The target was the putative pre-16S rRNA nuclease of a Marinimicrobia bacterium.

Target sequence: MGRVLGIDYGDVRVGLALSDELKIISSPFKTVRNEGIDKVVELIKGEVLKNDVDTIVIGVPKSLQGDVTEQTRKVLLFIDKLRNSVDVPVEEVDERFSSVEAVRVVHLKGKKAGHSKDEVNKIAASIILQTYLDSISYERER

Starting nanobody, numbered sequentially along the chain: QVQLQESGGGLVQAGGSLRLSCAASGSSSRIPIMGWYRQAPGKQREFVAISIGAFTLEAGSVKGRFTISRDNAKNTVYLQMNSLEPEDTAVYYCNVLRGMQEYWGQGTQVTVSA

Modelled complex:
């Protein structure tokens, strides 16, 4: 039984979250600087091995109407490269959650927010991962 | 269908306290992601606090004054608001993420007078 790794891929920072081994609860894990897509992919490969990850989950940002944005294209390119580099499934989570966006906006606009940019990114990753974990658990309880 | 019912808002003098509650119905199992957001007149809705499993986070502007907590048996999330200031005046909304769906309450008004 392995862990699920959640990813919030951003231009400047990449937020990571990890599940427990029972795939019930996500926790913020770490934030890495985005020093280029290939470097990020290599870091993720290391985390997959180190943390016994069997599934990766990535948030895909779209407009509220489902439109592909420039950020969407960057994330999709990252997903393509990641899928070609890892042996585990990479699942996409549609990020049209206004609550997630509100968390990100507080950090970007508020110098008085009291949280580092690193903390916000891994919290966003934790929300993405937790929604995925809930969705697979909720389907079974139907 | 998750349904949300907020309560606990009202009028309070600066320095006072309020406790908001939001009960989620329509789900028999624990809801893992519950949070509070607020919208002041003429402003965008902003994040206040979130509970994700055992992890909690309060926005920096309210950290130390507001505390989120939950009762999983009742699928209810709370916001304890202490040392209230007039700038905390807003409609406070409960939010839940469940089954890849986002649910919002109708909001409860909090008004803090000088």
């Amino acid at each position: 039984m392995g862990r699920v790794l959640g990813i919030d891929y951003g231009d400047v920072r990449v937020g990571l979250a990890l599940s427990d081994e029972l795939k019930i609860i996500s926790s913020p894990f770490k934030t890495v600087r985005n020093e280029g897509i290939d470097k990020v992919v290599e870091l993720i490969k290391g985390e997959v091995l180190k943390n016994d990850v069997d599934t990766i989950v990535i948030g895909v940002p779209k407009s509220l109407q489902g439109d592909v944005t420039e950020q969407t294209r960057k994330v999709l390119l990252f997903i393509d490269k990641l899928r070609n580099s890892v042996d585990v499934p990479v699942e996409e989570v549609d990020e049209r959650f206004s609550s997630v966006e509100a968390v990100r906006v507080v950090h970007l606009k508020g110098k008085k927010a009291g949280h580092s940019k690193d903390e916000v990114n891994k919290i966003a990753a934790s929300i993405i991962l937790q929604t995925y974990l809930d969705s697979i658990s909720y389907e079974r309880e139907r | 269908q998750v349904q949300l019912q907020e309560s606990g808002g009202g009028l309070v003098q600066a320095g006072g306290s309020l406790r908001l509650s939001c009960a989620a119905s329509g789900s028999s199992s624990r809801i893992p992601i519950m949070g509070w957001y607020r919208q002041a007149p003429g402003k965008q809705r902003e994040f206040v606090a979130i509970s994700i499993g055992a992890f909690t986070l309060e926005a920096g502007s309210v950290k130390g004054r507001f505390t989120i907590s939950r009762d999983n048996a009742k699928n209810t999330v709370y916001l304890q608001m202490n040392s209230l200031e007039p700038e905390d005046t807003a409609v406070y909304y409960c939010n839940v993420l469940r089954g890849m769906q986002e649910y919002w309450g109708q909001g409860t008004q909090v008004t803090v007078s000088a």

All structures and outcomes here were computed, and none was checked by experiment.

## Round 1

Under R30S/P32R/N95I, the binder's predicted affinity moved downward. In CDR1, P32 had rested against target Q130 and D134, while R30 and CDR3 residue N95 had no stable contacts. Losing proline's rigidity may have mattered, but the variant could not be placed reliably and was dropped.

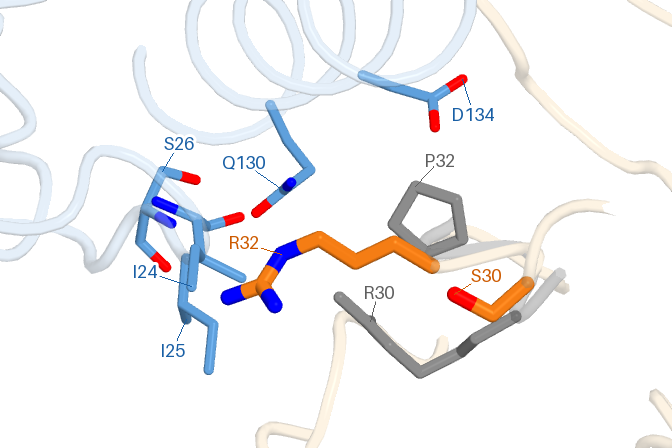
Overlay of P32R and R30S near target I24, Q130 and D134, with old side chains gray, new ones orange and target residues blue. In every panel, a dashed line is a polar contact in that particular model; the text follows the consensus of the predictions, so the two can differ.

## Round 2

The E58Y/L97Q/M100F variant's affinity was estimated to be higher than that of the parent sequence. In CDR3, Q97 kept leucine's contact with target F97 and added hydrogen bonds to target S99 and T131, plausibly suiting a surface that mixes an aromatic ring with hydroxyls. F100 retained methionine's packing on target T131 and S135 but exchanged V93 for F97. In CDR2, Y58 turned a marginal contact with target H115 into a backbone hydrogen bond.

These gains apparently outweighed losses that included the salt bridge from binder R98 to target D134. All three replacements entered the parent sequence.

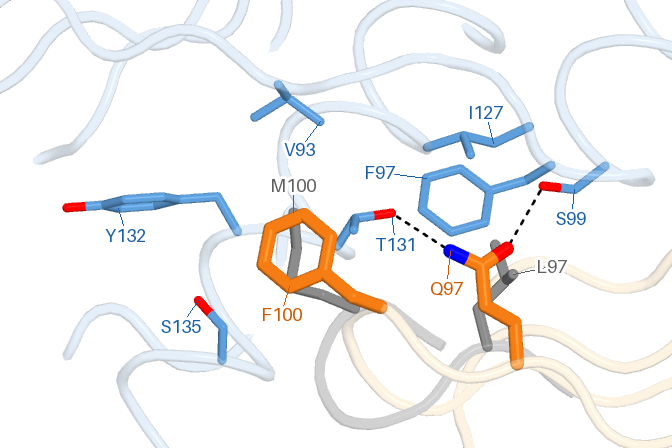
M100F and L97Q beside target F97, S99, T131 and S135.

## Round 3

Per the model, I52N/L57F probably boosted affinity. Both positions lie in CDR2. I52 had packed against target I127, whereas N52 lay against I25 and Q130 and hydrogen-bonded to S26, including its backbone, and to Q130. An amide can both donate and accept hydrogen bonds, which likely suited this polar spot.

F57 kept leucine's contacts with target V103 and H115, gave up V106, and reached E119, V120 and I123, suggesting that the ring covered this largely nonpolar patch better. The pair was carried forward, with the credit shared.

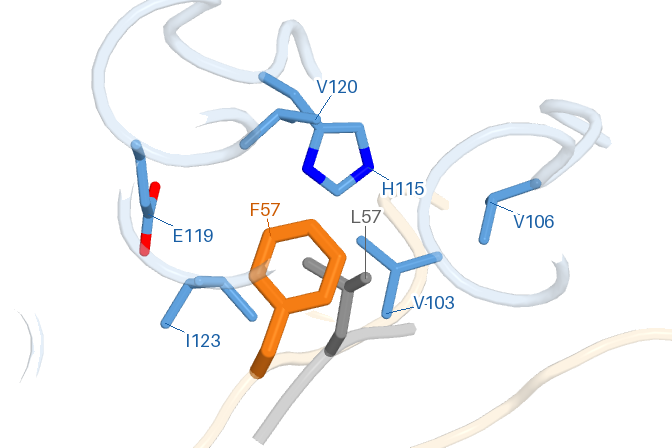
L57F among target V103, V106, H115, V120 and I123.

## Round 4

What F55Y/F100V did was sharply reduce predicted binding. CDR2 residue F55 had sat among target P28, I123, S126 and I127, and tyrosine lost I127. In CDR3, V100 touched target F97 but not T131 or S135. The binder shifted, and its P32 left target Q130 and D134. An added hydroxyl at 55 or a shorter side chain at 100 could have been responsible, and neither was kept.

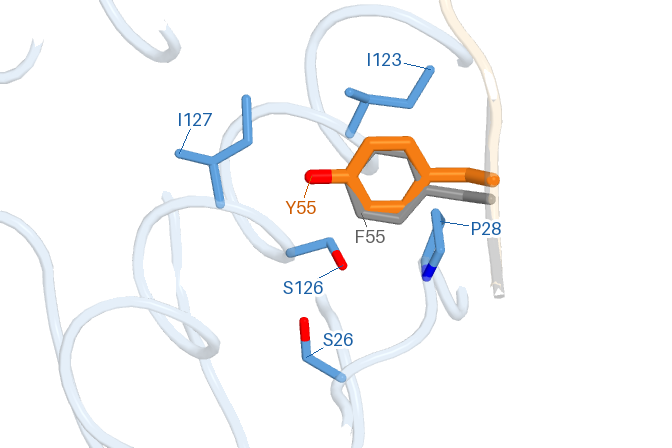
F55Y beside target P28, I123, S126 and I127.

## Round 5

The binder was altered by I50M, and its modelled grip was greatly loosened. CDR2 residue I50 had only grazed target S99, V103 and I127, so its contacts did not explain the drop. Branched isoleucine may have braced the binding face better than flexible methionine, which gave no dependable placement. I50 stayed.

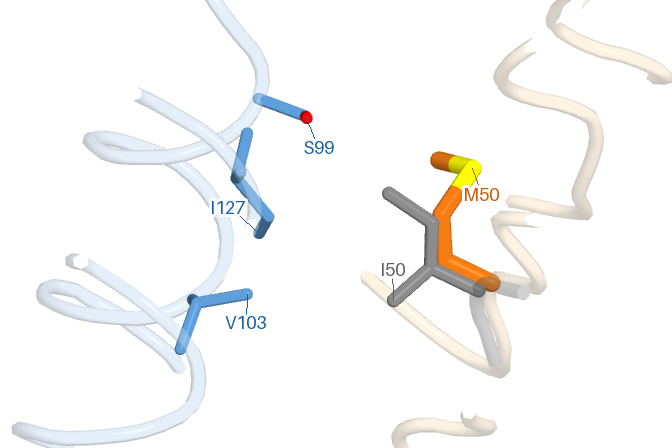
Overlay of I50M near target S99, V103 and I127.

## Round 6

For F55L/F57Y/G99S, predicted binding came out far weaker than for the parent sequence. The replacements removed the ring packed against target P28 and I127, added a hydroxyl to the ring beside target V103, and changed a CDR3 glycine whose backbone had bonded to target D134. With no trustworthy complex, their effects could not be separated, and all were dropped.

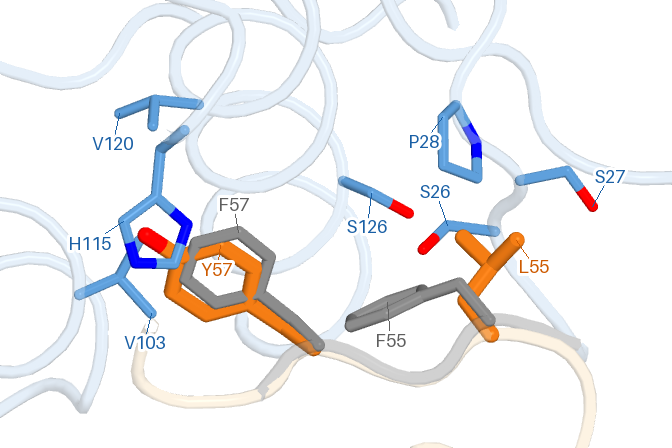
Overlay of F57Y and F55L near target P28, V103, H115 and V120.

## Round 7

Under Q97T/F100I, computed affinity fell steeply. Q97 had hydrogen-bonded to target T131, but the shorter threonine only brushed S99 and D134. I100, like valine earlier, met target F97 instead of T131 and S135. Short, branched side chains seemed to lack the reach needed from CDR3, and the parent sequence stood.

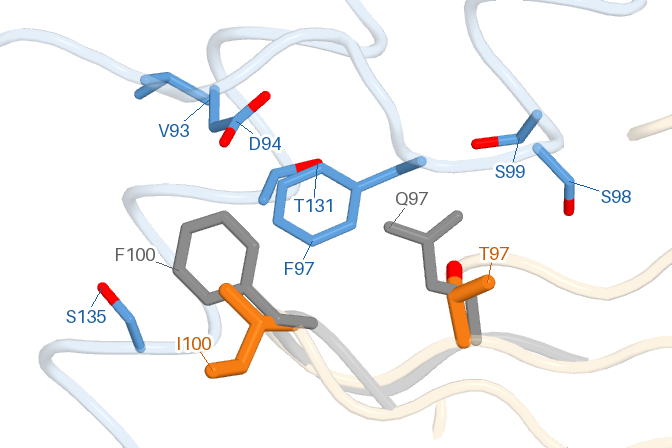
Q97T and F100I near target F97, S99, T131 and S135.

## Round 8

The N52R/F55N/G99L variant's affinity was estimated to be far below that of the parent sequence. Bulky arginine replaced the amide bonded to target S26 and Q130, a small polar group replaced the ring against target I123 and I127, and leucine may have constrained CDR3 at 99. No credible binding arrangement emerged, and the variant was set aside.

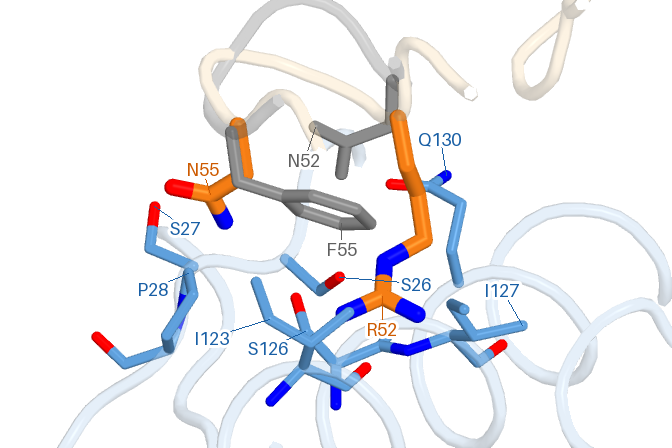
Overlay of N52R and F55N near target S26, P28, I127 and Q130.

## Round 9

Per the model, Q97L/F100M probably lowered affinity. It restored two starting CDR3 residues. L97 packed against target F97 and T131 but could not form glutamine's hydrogen bond to T131, while M100 touched target V93, T131 and S135. Broader nonpolar contact apparently did not compensate. This supported Q97 and F100 as a pair, and both remained.

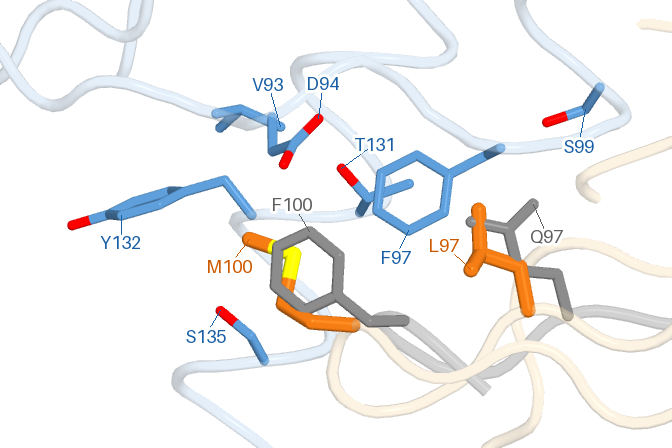
F100M and Q97L beside target V93, F97, T131 and S135.

## Round 10

What F57Y/E102W did was leave predicted binding about as it was. Y57 preserved the ring's contacts with target V103, H115, V120 and I123, losing E119. In CDR3, W102 packed on target S98 and S99, which glutamate had only skimmed. Either both replacements were tolerated or their effects cancelled, and the parent sequence was retained.

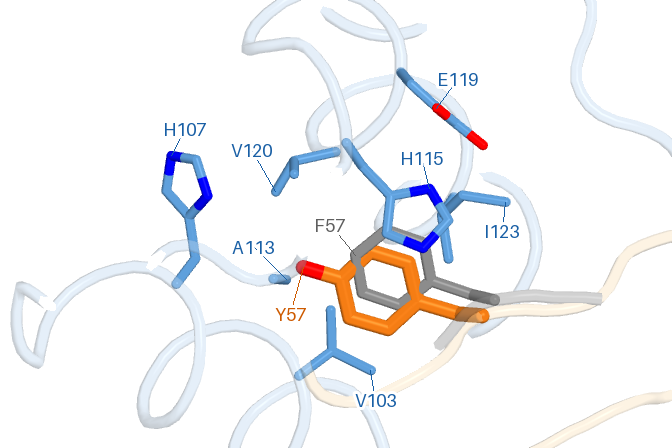
F57Y among target V103, H115, E119, V120 and I123.

## Round 11

The binder was altered by S29G/F57K/G99L, and its expected grip became much looser. CDR1 residue S29 lost the hydroxyl available for its hydrogen bond to target E141, and binder G99 again gained bulk. Lysine at 57 may have suited target V103, V120 and I123 poorly despite the nearby E119. The variant's position was too uncertain to test this idea, and nothing was kept.

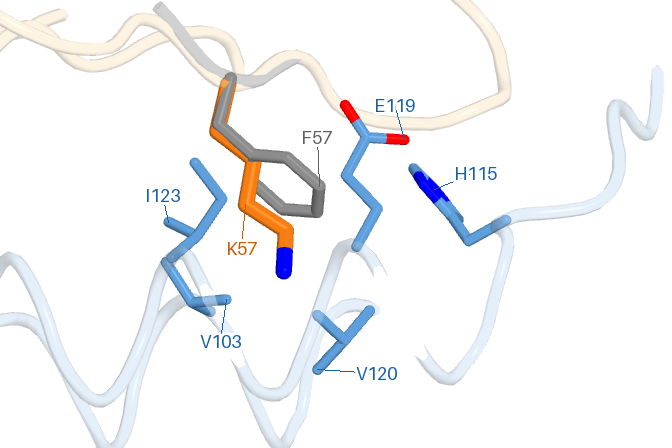
Overlay of F57K near target V103, E119, V120 and I123.

## Round 12

For N52I/A59H/G99H, modelled binding was far weaker than for the parent sequence, with no reliable placement. Isoleucine could not reproduce N52's hydrogen bonds to target S26 and Q130, yet the starting design had accommodated it. Histidine at binder 99, or at CDR2 position 59, which had lacked stable contacts, may therefore have contributed. All three were discarded.

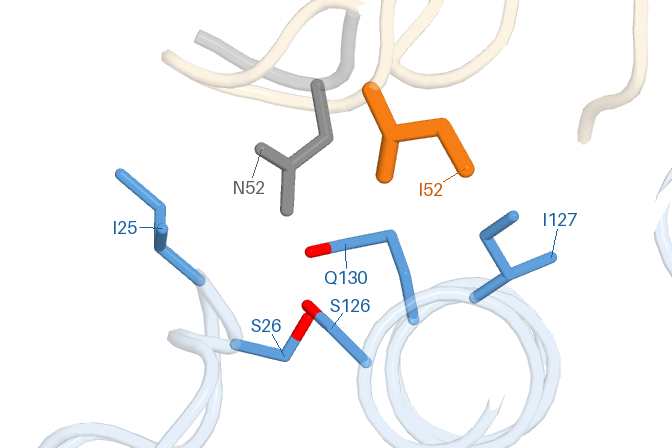
N52I near target I25, S26, I127 and Q130.

## Round 13

Under P32R/F55Y, predicted affinity dropped sharply. P32 had lain against target Q130 and D134, and F55 against target P28, I123, S126 and I127. Each replacement had already appeared in a rejected variant, but never alone, and no convincing complex emerged to distinguish them here. The parent sequence was unchanged.

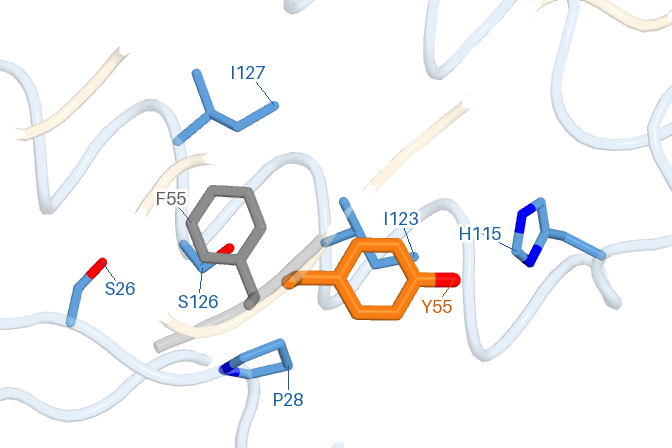
F55Y near target P28, I123, S126 and I127.

## Round 14

The N52E/F57E/F100Y variant's affinity was estimated to be much lower than that of the parent sequence. Glutamate at 52 could not donate hydrogen bonds as asparagine could, and at 57 it brought negative charge to a nonpolar patch beside target E119. Y100 added a hydroxyl to the ring that had met target T131 and S135. Without a dependable structure these remained possible causes only, and the variant was dropped.

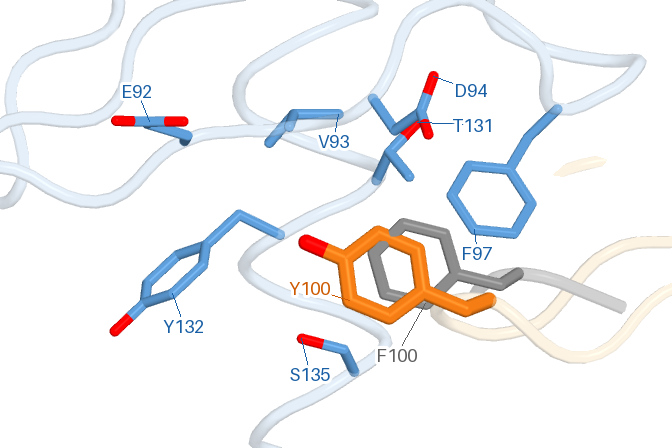
F100Y near target V93, F97, T131 and S135.

## Round 15

Per the model, I31S probably raised affinity. CDR1 residue I31 had made no lasting contact, whereas S31 formed a backbone hydrogen bond with target Q130. Binder R30 gained packing on target I24, and binder I33 on target I127. Meanwhile, binder P32 left target Q130 and D134, and binder G99 lost its bond to D134. The smaller residue may have let the loop settle differently, and it joined the parent sequence.

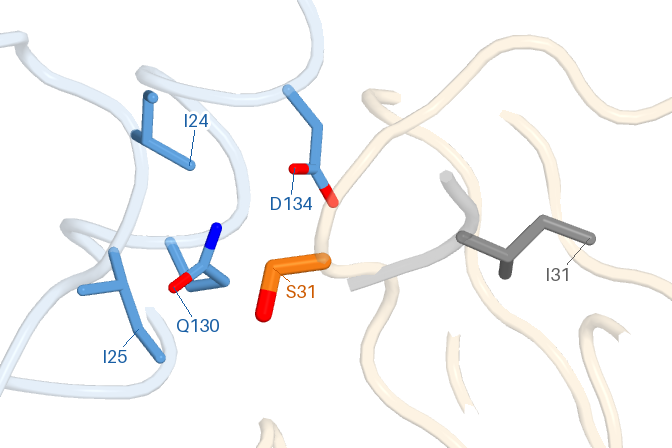
Overlay of I31S near target I24, I25, Q130 and D134.

## Round 16

What N52T did was greatly reduce computed binding. N52 had hydrogen-bonded to target S26 and Q130, while T52 held no consistent contact. The binder shifted, and its R30, S31 and I33 lost their contacts with target I24, Q130 and I127, respectively. This single replacement suggested that polarity alone was insufficient and that the amide's reach and geometry mattered. N52 stayed.

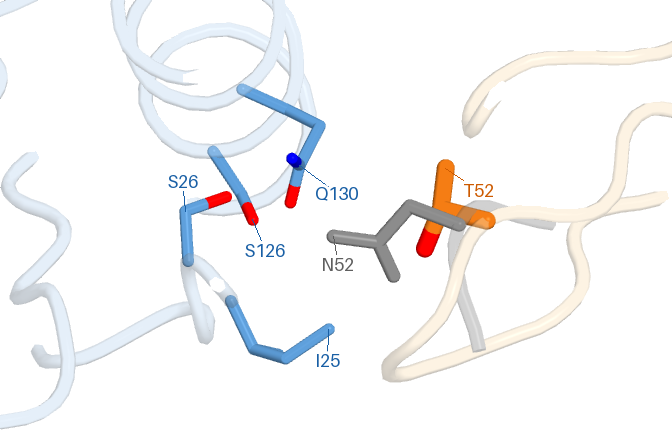
N52T beside target I25, S26, S126 and Q130.

## Round 17

The binder was altered by S28R/I33F, and its predicted grip was greatly weakened. In CDR1, S28 had hydrogen-bonded to target E141, and I33 had packed against target I127 and Q130. Both new side chains were larger and may have crowded the loop, although the variant could not be placed with any certainty. Neither was kept.

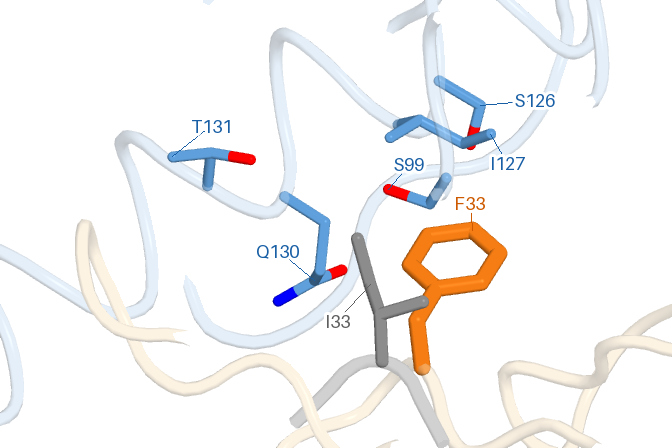
I33F near target I127, Q130 and T131.

## What the predictions favored

The best design came from round 15 and carried I31S/I52N/L57F/E58Y/L97Q/M100F. Its interface was confidently modelled, and its predicted binding was far stronger than at the start.

Final sequence: QVQLQESGGGLVQAGGSLRLSCAASGSSSRSPIMGWYRQAPGKQREFVAISNGAFTFYAGSVKGRFTISRDNAKNTVYLQMNSLEPEDTAVYYCNVQRGFQEYWGQGTQVTVSA

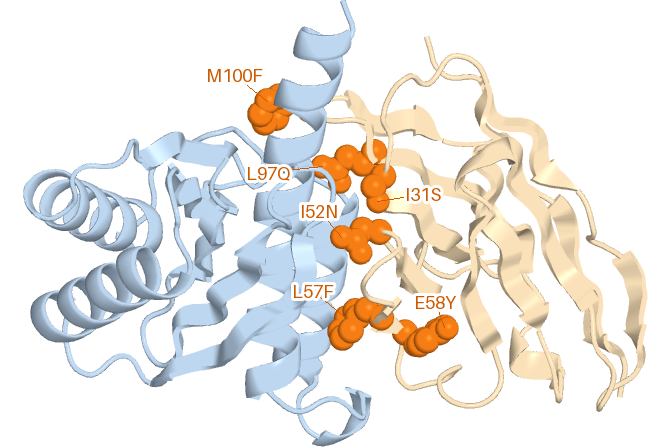
The final complex, with the target pale blue, the binder pale orange and side chains that differ from the start as orange spheres.

In CDR2, the predictions favored asparagine at 52 for target S26 and Q130, phenylalanine at 55 for target P28, I123 and I127, and an aromatic ring at 57 for target V103, V120 and I123. Binder I50 lay against target I127, and Y58 made a backbone hydrogen bond with target H115. In CDR3, they favored glutamine at 97 to reach target S99 and T131, paired with phenylalanine at 100 against target F97, T131 and S135. In CDR1, they favored a small serine at 31, with I33 packing on target I127 and Q130.

The clearest replacements to avoid were I50M and N52T, each damaging alone in the predictions. Charge at binder 57, short branched residues at 97 or 100, arginine at 32, and the replacements tried at 55 and 99 also accompanied weaker predicted binding, though only in combination with other changes.